# Side-chain changes in a nanobody against a bacterial DUF7689 domain-containing protein

Target, the DUF7689 domain-containing protein: MESLVEVFGGLDYEPCGNNGLESGFEKIALYERDGRFEHAALQTSTGRWRSKMGEGPVIEHPSPESLADGMYGNPTILMRRRRG

Starting nanobody: EVQLVESGGGLVQPGGSLRLSCAASGRISNILVMGWYRQAPGKGRELVAGIAATTSATGYADSVKGRFTISRDNAKNTLYLQMNSLRPEDTAVYYCAFFRSNTDDPDPYIAVYWGQGTLVTVSS

The predicted pose of the binder on its target:
Amino acid sequence: MESLVEVFGGLDYEPCGNNGLESGFEKIALYERDGRFEHAALQTSTGRWRSKMGEGPVIEHPSPESLADGMYGNPTILMRRRRG
Amino acid sequence: EVQLVESGGGLVQPGGSLRLSCAASGRISNILVMGWYRQAPGKGRELVAGIAATTSATGYADSVKGRFTISRDNAKNTLYLQMNSLRPEDTAVYYCAFFRSNTDDPDPYIAVYWGQGTLVTVSS
Repeated sequence: MESLVEVFGGLDYEPCGNNGLESGFEKIALYERDGRFEHAALQTSTGRWRSKMGEGPVIEHPSPESLADGMYGNPTILMRRRRG
Repeated sequence: EVQLVESGGGLVQPGGSLRLSCAASGRISNILVMGWYRQAPGKGRELVAGIAATTSATGYADSVKGRFTISRDNAKNTLYLQMNSLRPEDTAVYYCAFFRSNTDDPDPYIAVYWGQGTLVTVSS
């Protein structure tokens, strides 16, 4: 997980503790199971979260925690960067 | 829509080198992050190396630093992993993965795509 956080840091993402909308920022959630990356989701302009695994369907949910403890693991890392 | 095909795996002696390739086809716009993962028999999948698509910032697992180098073609369609000073513990199926941020669509999301894997065996 640290290596992946470092790579996203190269795109100006920084860790954050808030999954709510913040003006001027875009956010992602990184999911892990047993310390291994499993899934990622993007916060939309309405504050909902969207993701897709390969050719599977796009899913939308109200918070990163909505998918917690499922097949995608847990949203242990939130990151944000300046929009645009 | 996005297809990833790894190649370059094989059998090599300890201390040897291999170069893995990942060819991407289909709708490959808006790539955010690309990476190589590996899975040894009976173990979980671990990140080996990653690269940010627009800045080329990299990250490596501690176990491969100084031995492996991630790179890509300027065309952004092919990802490489140069593996030097190979050890038996590097034996695994190696997968490439692309993170796509689909901001060009009216319904944006992050998509994660995986290749089929290529086997690397390091054995004397």

Residues are numbered sequentially along each chain, not by an antibody scheme. All structures and binding outcomes here were computed predictions, not measurements.

The site had two main parts. A helical stretch bearing target Leu4, Val7, Phe8, Gly10 and Leu11 met the binder's CDR1 and CDR2 loops and framework Leu47. The target's strands offered CDR3 a hydrophobic patch of Ile28, Ala40 and Leu42, along with the basic Arg50 and Lys52. Binder Phe99 bridged the parts, touching target Leu4, Phe8 and Phe37. The starting nanobody served as the first lead.

1. The first variant modeled Gly59 to Tyr, Asp107 to Met and Pro108 to Trp, which appeared to impair binding severely. Gly59 had grazed the target helix, while Asp107 and Pro108 had engaged target Arg50. No reliable bound structure emerged, so crowding by the larger side chains was only a possible explanation.

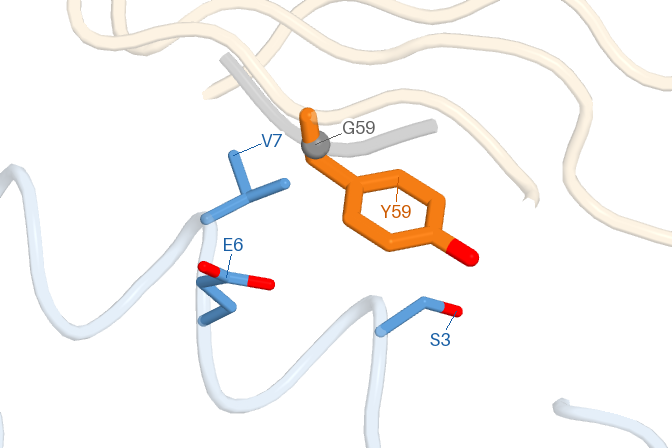
Gly59 to Tyr beside target Ser3, Glu6 and Val7, with the old side chain gray, the new one orange and target residues blue. The close-ups each come from a single predicted structure, whose polar contacts are dashed; the discussion ignores those that don't recur across predictions.

2. The binder with Gly59 to Ser, Phe99 to Leu and Tyr109 to Pro was predicted to underperform the current lead. It could not be placed with confidence. Losing the aromatic rings may have mattered, since Phe99 had bridged the site and Tyr109 had rested against target Arg50, Lys52 and Val58.

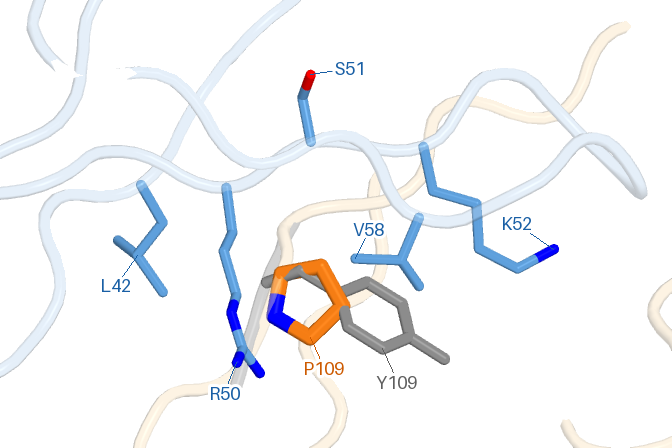
Tyr109 to Pro near target Arg50, Lys52 and Val58.

3. Ser56 to Gly, Tyr109 to Phe and Ala111 to Glu had little effect on predicted binding and were not kept. Phe109 retained the tyrosine's contacts, suggesting that the hydroxyl was dispensable. Glu111 only brushed target Lys52 despite their opposite charges, and position 56 still lacked a lasting contact.

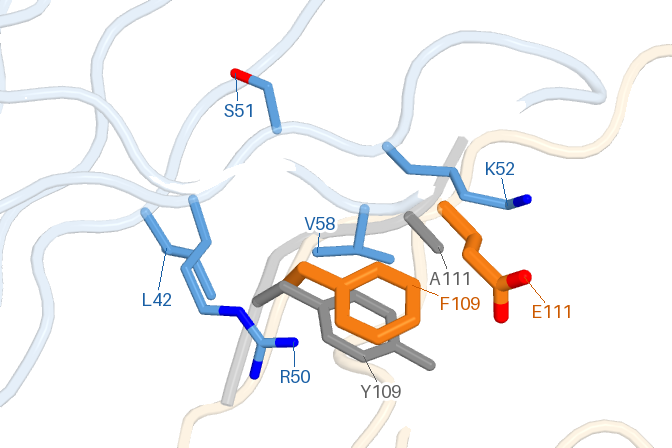
Tyr109 to Phe and Ala111 to Glu near target Arg50, Lys52 and Val58.

4. For Ile28 to Thr, Leu32 to Met and Pro108 to Asn, the computed consequence was a gain in binding, and this variant became the current lead. The longer, flexible Met32 kept target Leu11 and also reached Tyr13. Asn108 lay against target Leu42, whereas the proline backbone had hydrogen-bonded to Arg50. Binder position 28 made no persistent contact. Met32 was a plausible contributor, but was not tested alone.

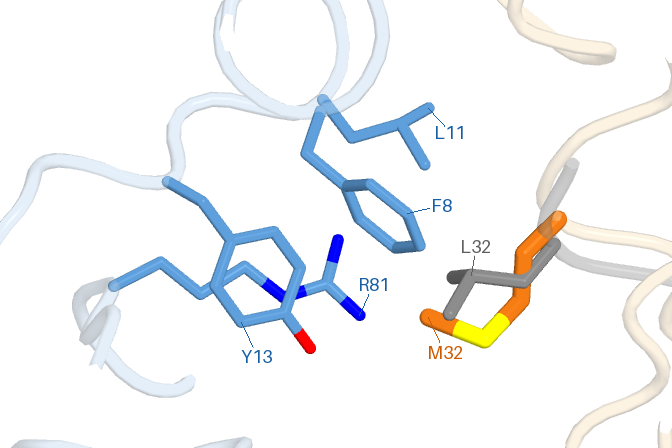
Leu32 to Met near target Leu11 and Tyr13.

5. Modeled together, Ile51 to Val, Pro106 to Phe and Ile110 to Phe appeared to impair binding greatly, leaving no dependable complex. Ile51 and Pro106 had been peripheral, but Ile110 had nestled among target Ile28, Ala40 and Leu42, where a rigid ring may not have fitted.

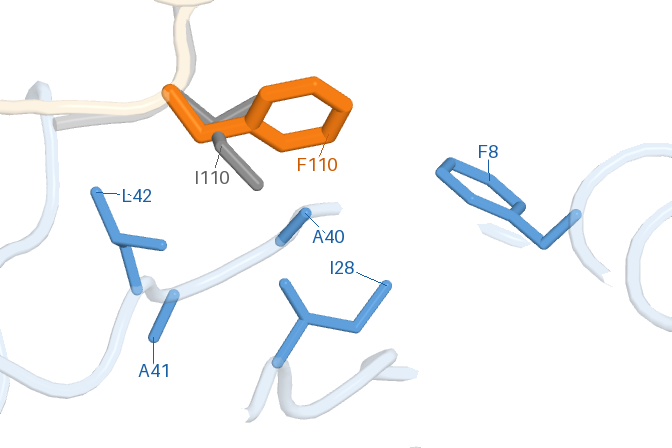
Ile110 to Phe near target Ile28, Ala40 and Leu42.

6. The variant with Gly50 to Lys and Asn108 to Ile fell far below the current lead in predicted binding. Its placement was uncertain. Gly50 had skimmed target Val7, where a long, charged side chain might be hard to bury, although replacing Asn108 beside target Leu42 could also have contributed.

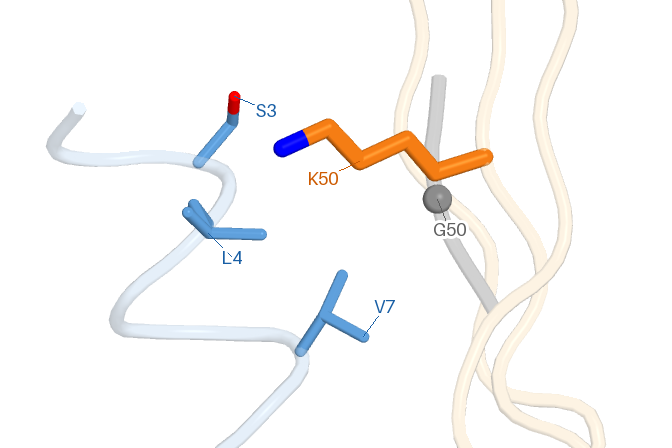
Gly50 to Lys near target Ser3, Leu4 and Val7.

7. Ile51 to Met, Ala52 to Met and Thr58 to Trp sharply weakened predicted binding. Ala52 had sat against target Leu11, with the other two lightly touching the same helix. Added bulk may have held CDR2 away, but there was no trustworthy structure to confirm this.

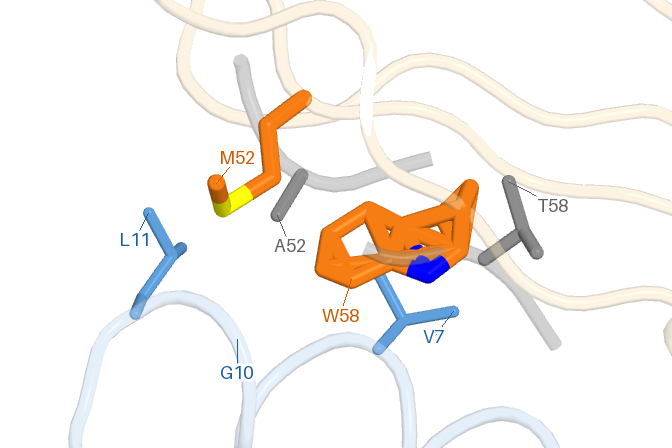
Ala52 to Met and Thr58 to Trp near target Val7, Gly10 and Leu11.

8. The computed result of Met32 to Trp, Ile51 to Met and Phe99 to Val was a loss of binding. Trp32 added contact with target Arg81, and Met51 remained marginal. The shorter Val99 kept target Phe37 but no longer reached Leu4 or Phe8, so it ceased to bridge the site.

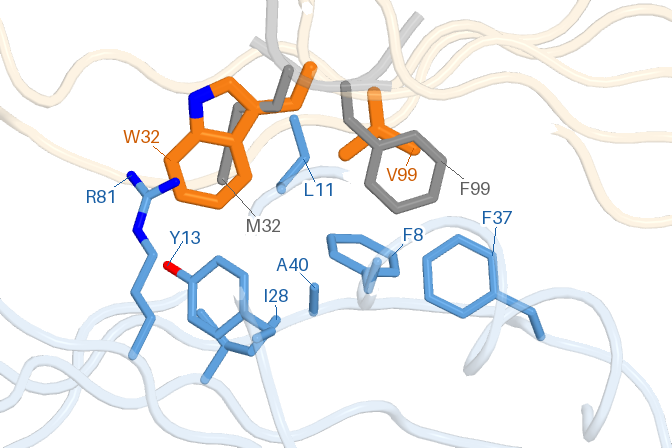
Met32 to Trp and Phe99 to Val near target Phe8, Tyr13, Phe37 and Arg81.

9. In the model, Gly50 to Asn, Tyr109 to Leu and Ile110 to Leu appeared to damage binding heavily. No convincing bound arrangement was found. Tyr109 had covered target Lys52 and Val58, and Ile110 the hydrophobic patch, so neighboring CDR3 contacts were altered while a polar group was introduced near target Val7.

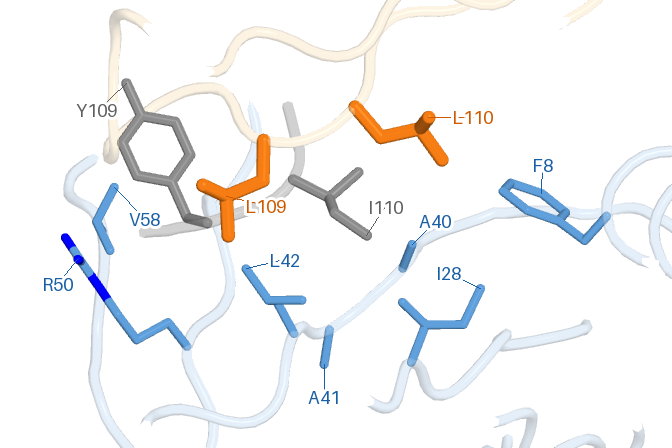
Tyr109 to Leu and Ile110 to Leu near target Ile28, Ala40, Leu42 and Val58.

10. With Val33 to Ala, Thr55 to Gly and Asn108 to Pro, the binder was predicted to trail the current lead. Val33 had packed against target Val7 and Phe8, whereas alanine scarcely reached Val7. Binder Ser56 took over Thr55's hydrogen bond to the target Gly10 backbone, and Pro108 kept target Leu42, leaving the lost hydrophobic packing as the likeliest cost.

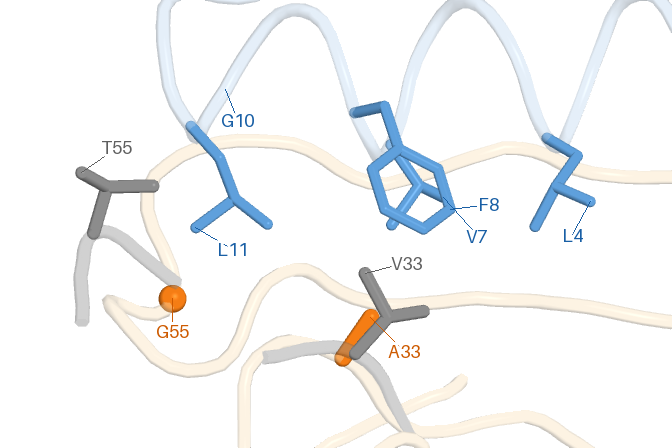
Val33 to Ala and Thr55 to Gly near target Val7, Phe8 and Gly10.

11. Ile110 to Leu and Ala111 to Glu weakened predicted binding. Leu110 held target Ile28 and Ala40 but lost Leu42, while Glu111 settled against target Lys52. Because Glu111 had been tolerated in variant 3, the result suggested that isoleucine's branching suited the patch better than that of its isomer.

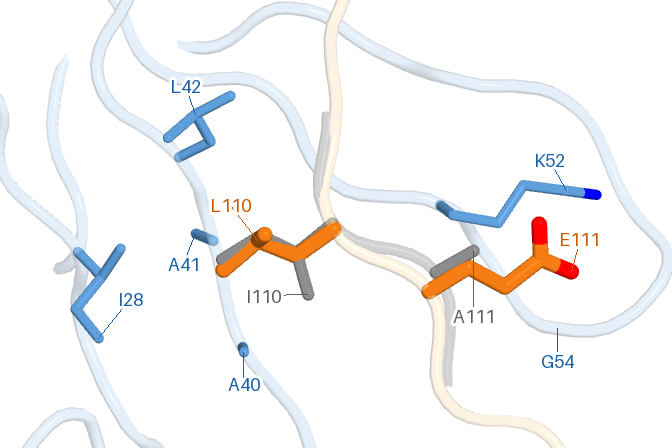
Ile110 to Leu and Ala111 to Glu near target Ile28, Ala40, Leu42 and Lys52.

12. Thr55 to Gly, Asn108 to Pro and Ala111 to Asn brought a computed gain in binding, and all were carried forward. Asn111 made closer contact with target Lys52, and Pro108 stayed on target Leu42. Although Gly55 let go of target Gly10, binder Thr54 and Ser56 now hydrogen-bonded to its backbone and Ala52 packed against it. The advantage over variant 10 lay in keeping Val33, adding Asn111, or both.

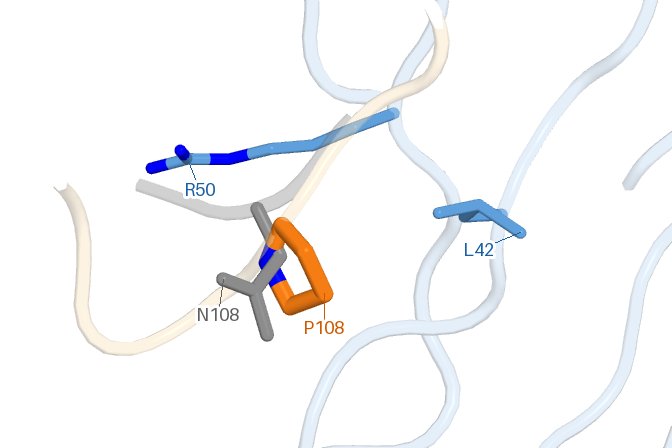
Asn108 to Pro near target Leu42 and Arg50.

13. When Ala53 to Phe, Gly59 to Gln and Phe99 to Met were modeled, binding appeared to suffer. Phe53 remained peripheral, Gln59 brushed target Glu2 through Val7 without packing firmly, and Met99 retained target Phe8 and Phe37. Framework contacts with target Ser3 and Arg36 disappeared, but no single cause stood out.

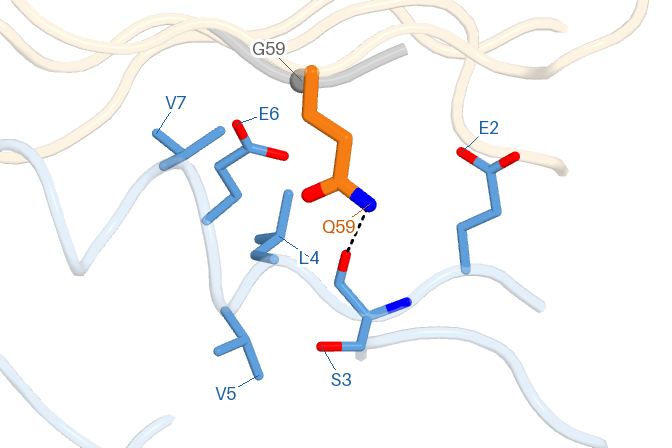
Gly59 to Gln alongside target Glu2 through Val7.

14. The binder with Ala53 to Ser and Asn111 to Lys was predicted to outbind the current lead, and replaced it. Ser53, like alanine, hardly touched target Leu11. Lys111 stayed against target Lys52 and formed a salt bridge with target Glu55. That attraction plausibly outweighed repulsion between the lysines, though the two changes were not separated.

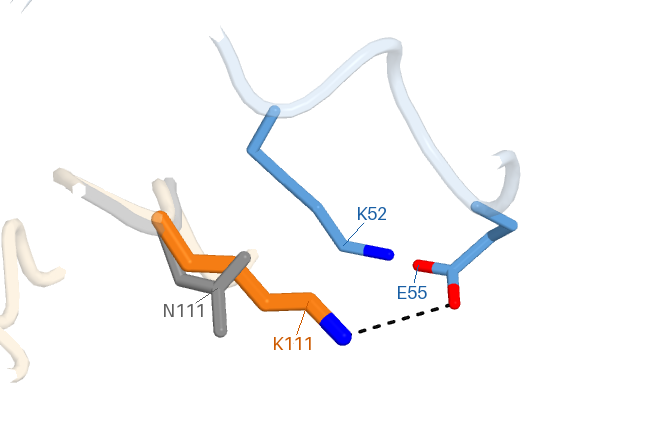
Asn111 to Lys near target Lys52 and Glu55.

15. Tyr109 to Met, Ile110 to Val and Lys111 to Asp greatly weakened predicted binding. Met109 lost target Lys52, the smaller Val110 lost target Ile28, and Asp111 gave up the salt bridge to target Glu55. Binder Val112 also left target Phe37, so CDR3 loosened along this whole stretch.

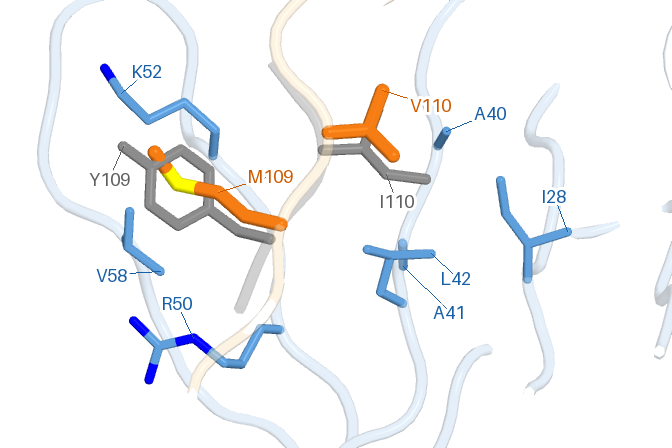
Ile110 to Val and Tyr109 to Met near target Ile28, Leu42, Lys52 and Val58.

16. Gly50 to Pro, Gly59 to Ala and Ser101 to Lys made no appreciable difference to computed binding and were not retained. Pro50 and Ala59 packed against the target helix, and Lys101 formed a salt bridge with target Glu26. These gains may have been offset because Lys101 approached the like-charged target Arg81, and binder Met32, Leu47 and Ala52 each lost some helix contact.

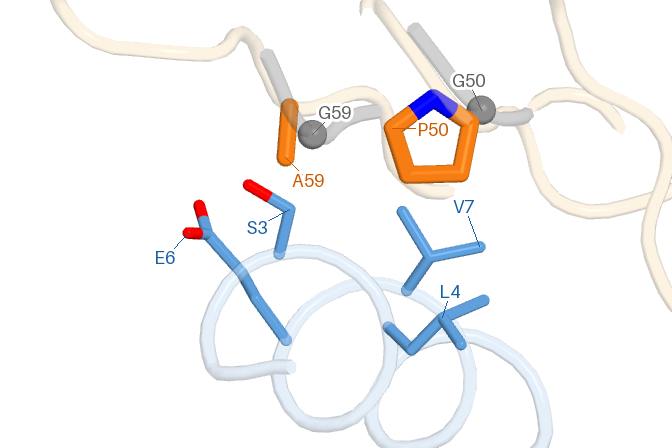
Gly59 to Ala and Gly50 to Pro near target Ser3, Leu4, Glu6 and Val7.

17. Modeling Ser53 to Tyr, Pro108 to Trp and Val112 to Lys indicated severely impaired binding. Tyr53 gained nothing, Trp108 lost the backbone hydrogen bond to target Arg50, and the charged Lys112 only grazed target Phe37, where valine had packed. Binder Phe99 and Ile110 also lost target Phe8 and Ile28, respectively, suggesting a wider disturbance.

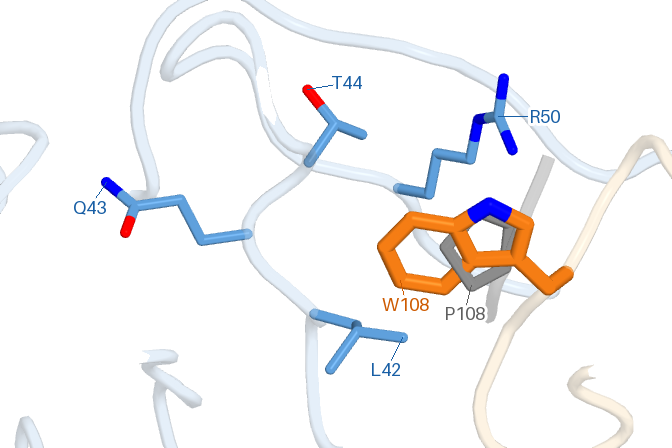
Pro108 to Trp near target Leu42 and Arg50.

18. The variant with Met32 to Trp and Ser56 to His was predicted to bind far less well than the current lead. Trp32 kept target Leu11 and Tyr13 and added Arg81, while His56 lost the hydrogen bond to target Gly10. Either that loss or the tryptophan's bulk could have been responsible.

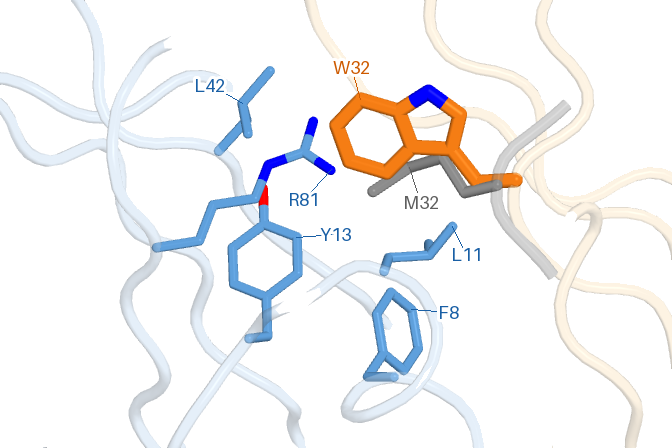
Met32 to Trp near target Leu11, Tyr13 and Arg81.

Variant 14 was the best design overall, with predicted binding far better than at the start and a confidently modeled interface. It carried Ile28 to Thr, Leu32 to Met, Ala53 to Ser, Thr55 to Gly and Ala111 to Lys, with Pro108 restored.

Final nanobody: EVQLVESGGGLVQPGGSLRLSCAASGRTSNIMVMGWYRQAPGKGRELVAGIASTGSATGYADSVKGRFTISRDNAKNTLYLQMNSLRPEDTAVYYCAFFRSNTDDPDPYIKVYWGQGTLVTVSS

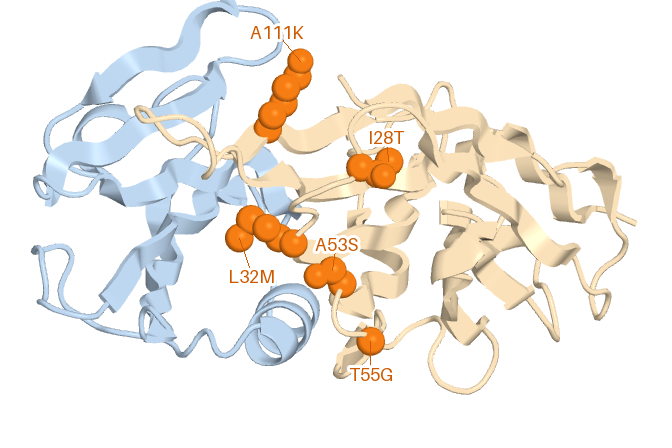
The final complex, with the target pale blue, the binder pale orange and side chains that differ from the start as orange spheres.

For this target, the predictions favored closely fitted hydrophobic side chains on the binder: Met32 and Val33 toward the helix, Phe99 between target Phe8 and Phe37, Ile110 in the strand patch, and Val112 against target Phe37. Around these they favored an aromatic ring at 109, Asp107 and Pro108 beside target Arg50, and a lysine at 111 able to reach target Glu55. In CDR2, a small Ala52 and the hydrogen-bonding Thr54 and Ser56 suited the surface around target Gly10.

The predictions argued against reshaping Ile110, trimming Val33 or Phe99, charging position 112, or placing tryptophan at 32 or 108. Only compact residues were tolerated at 50 (glycine or proline) and 59 (glycine or alanine). Because every variant combined changes, these preferences for individual positions remained inferences.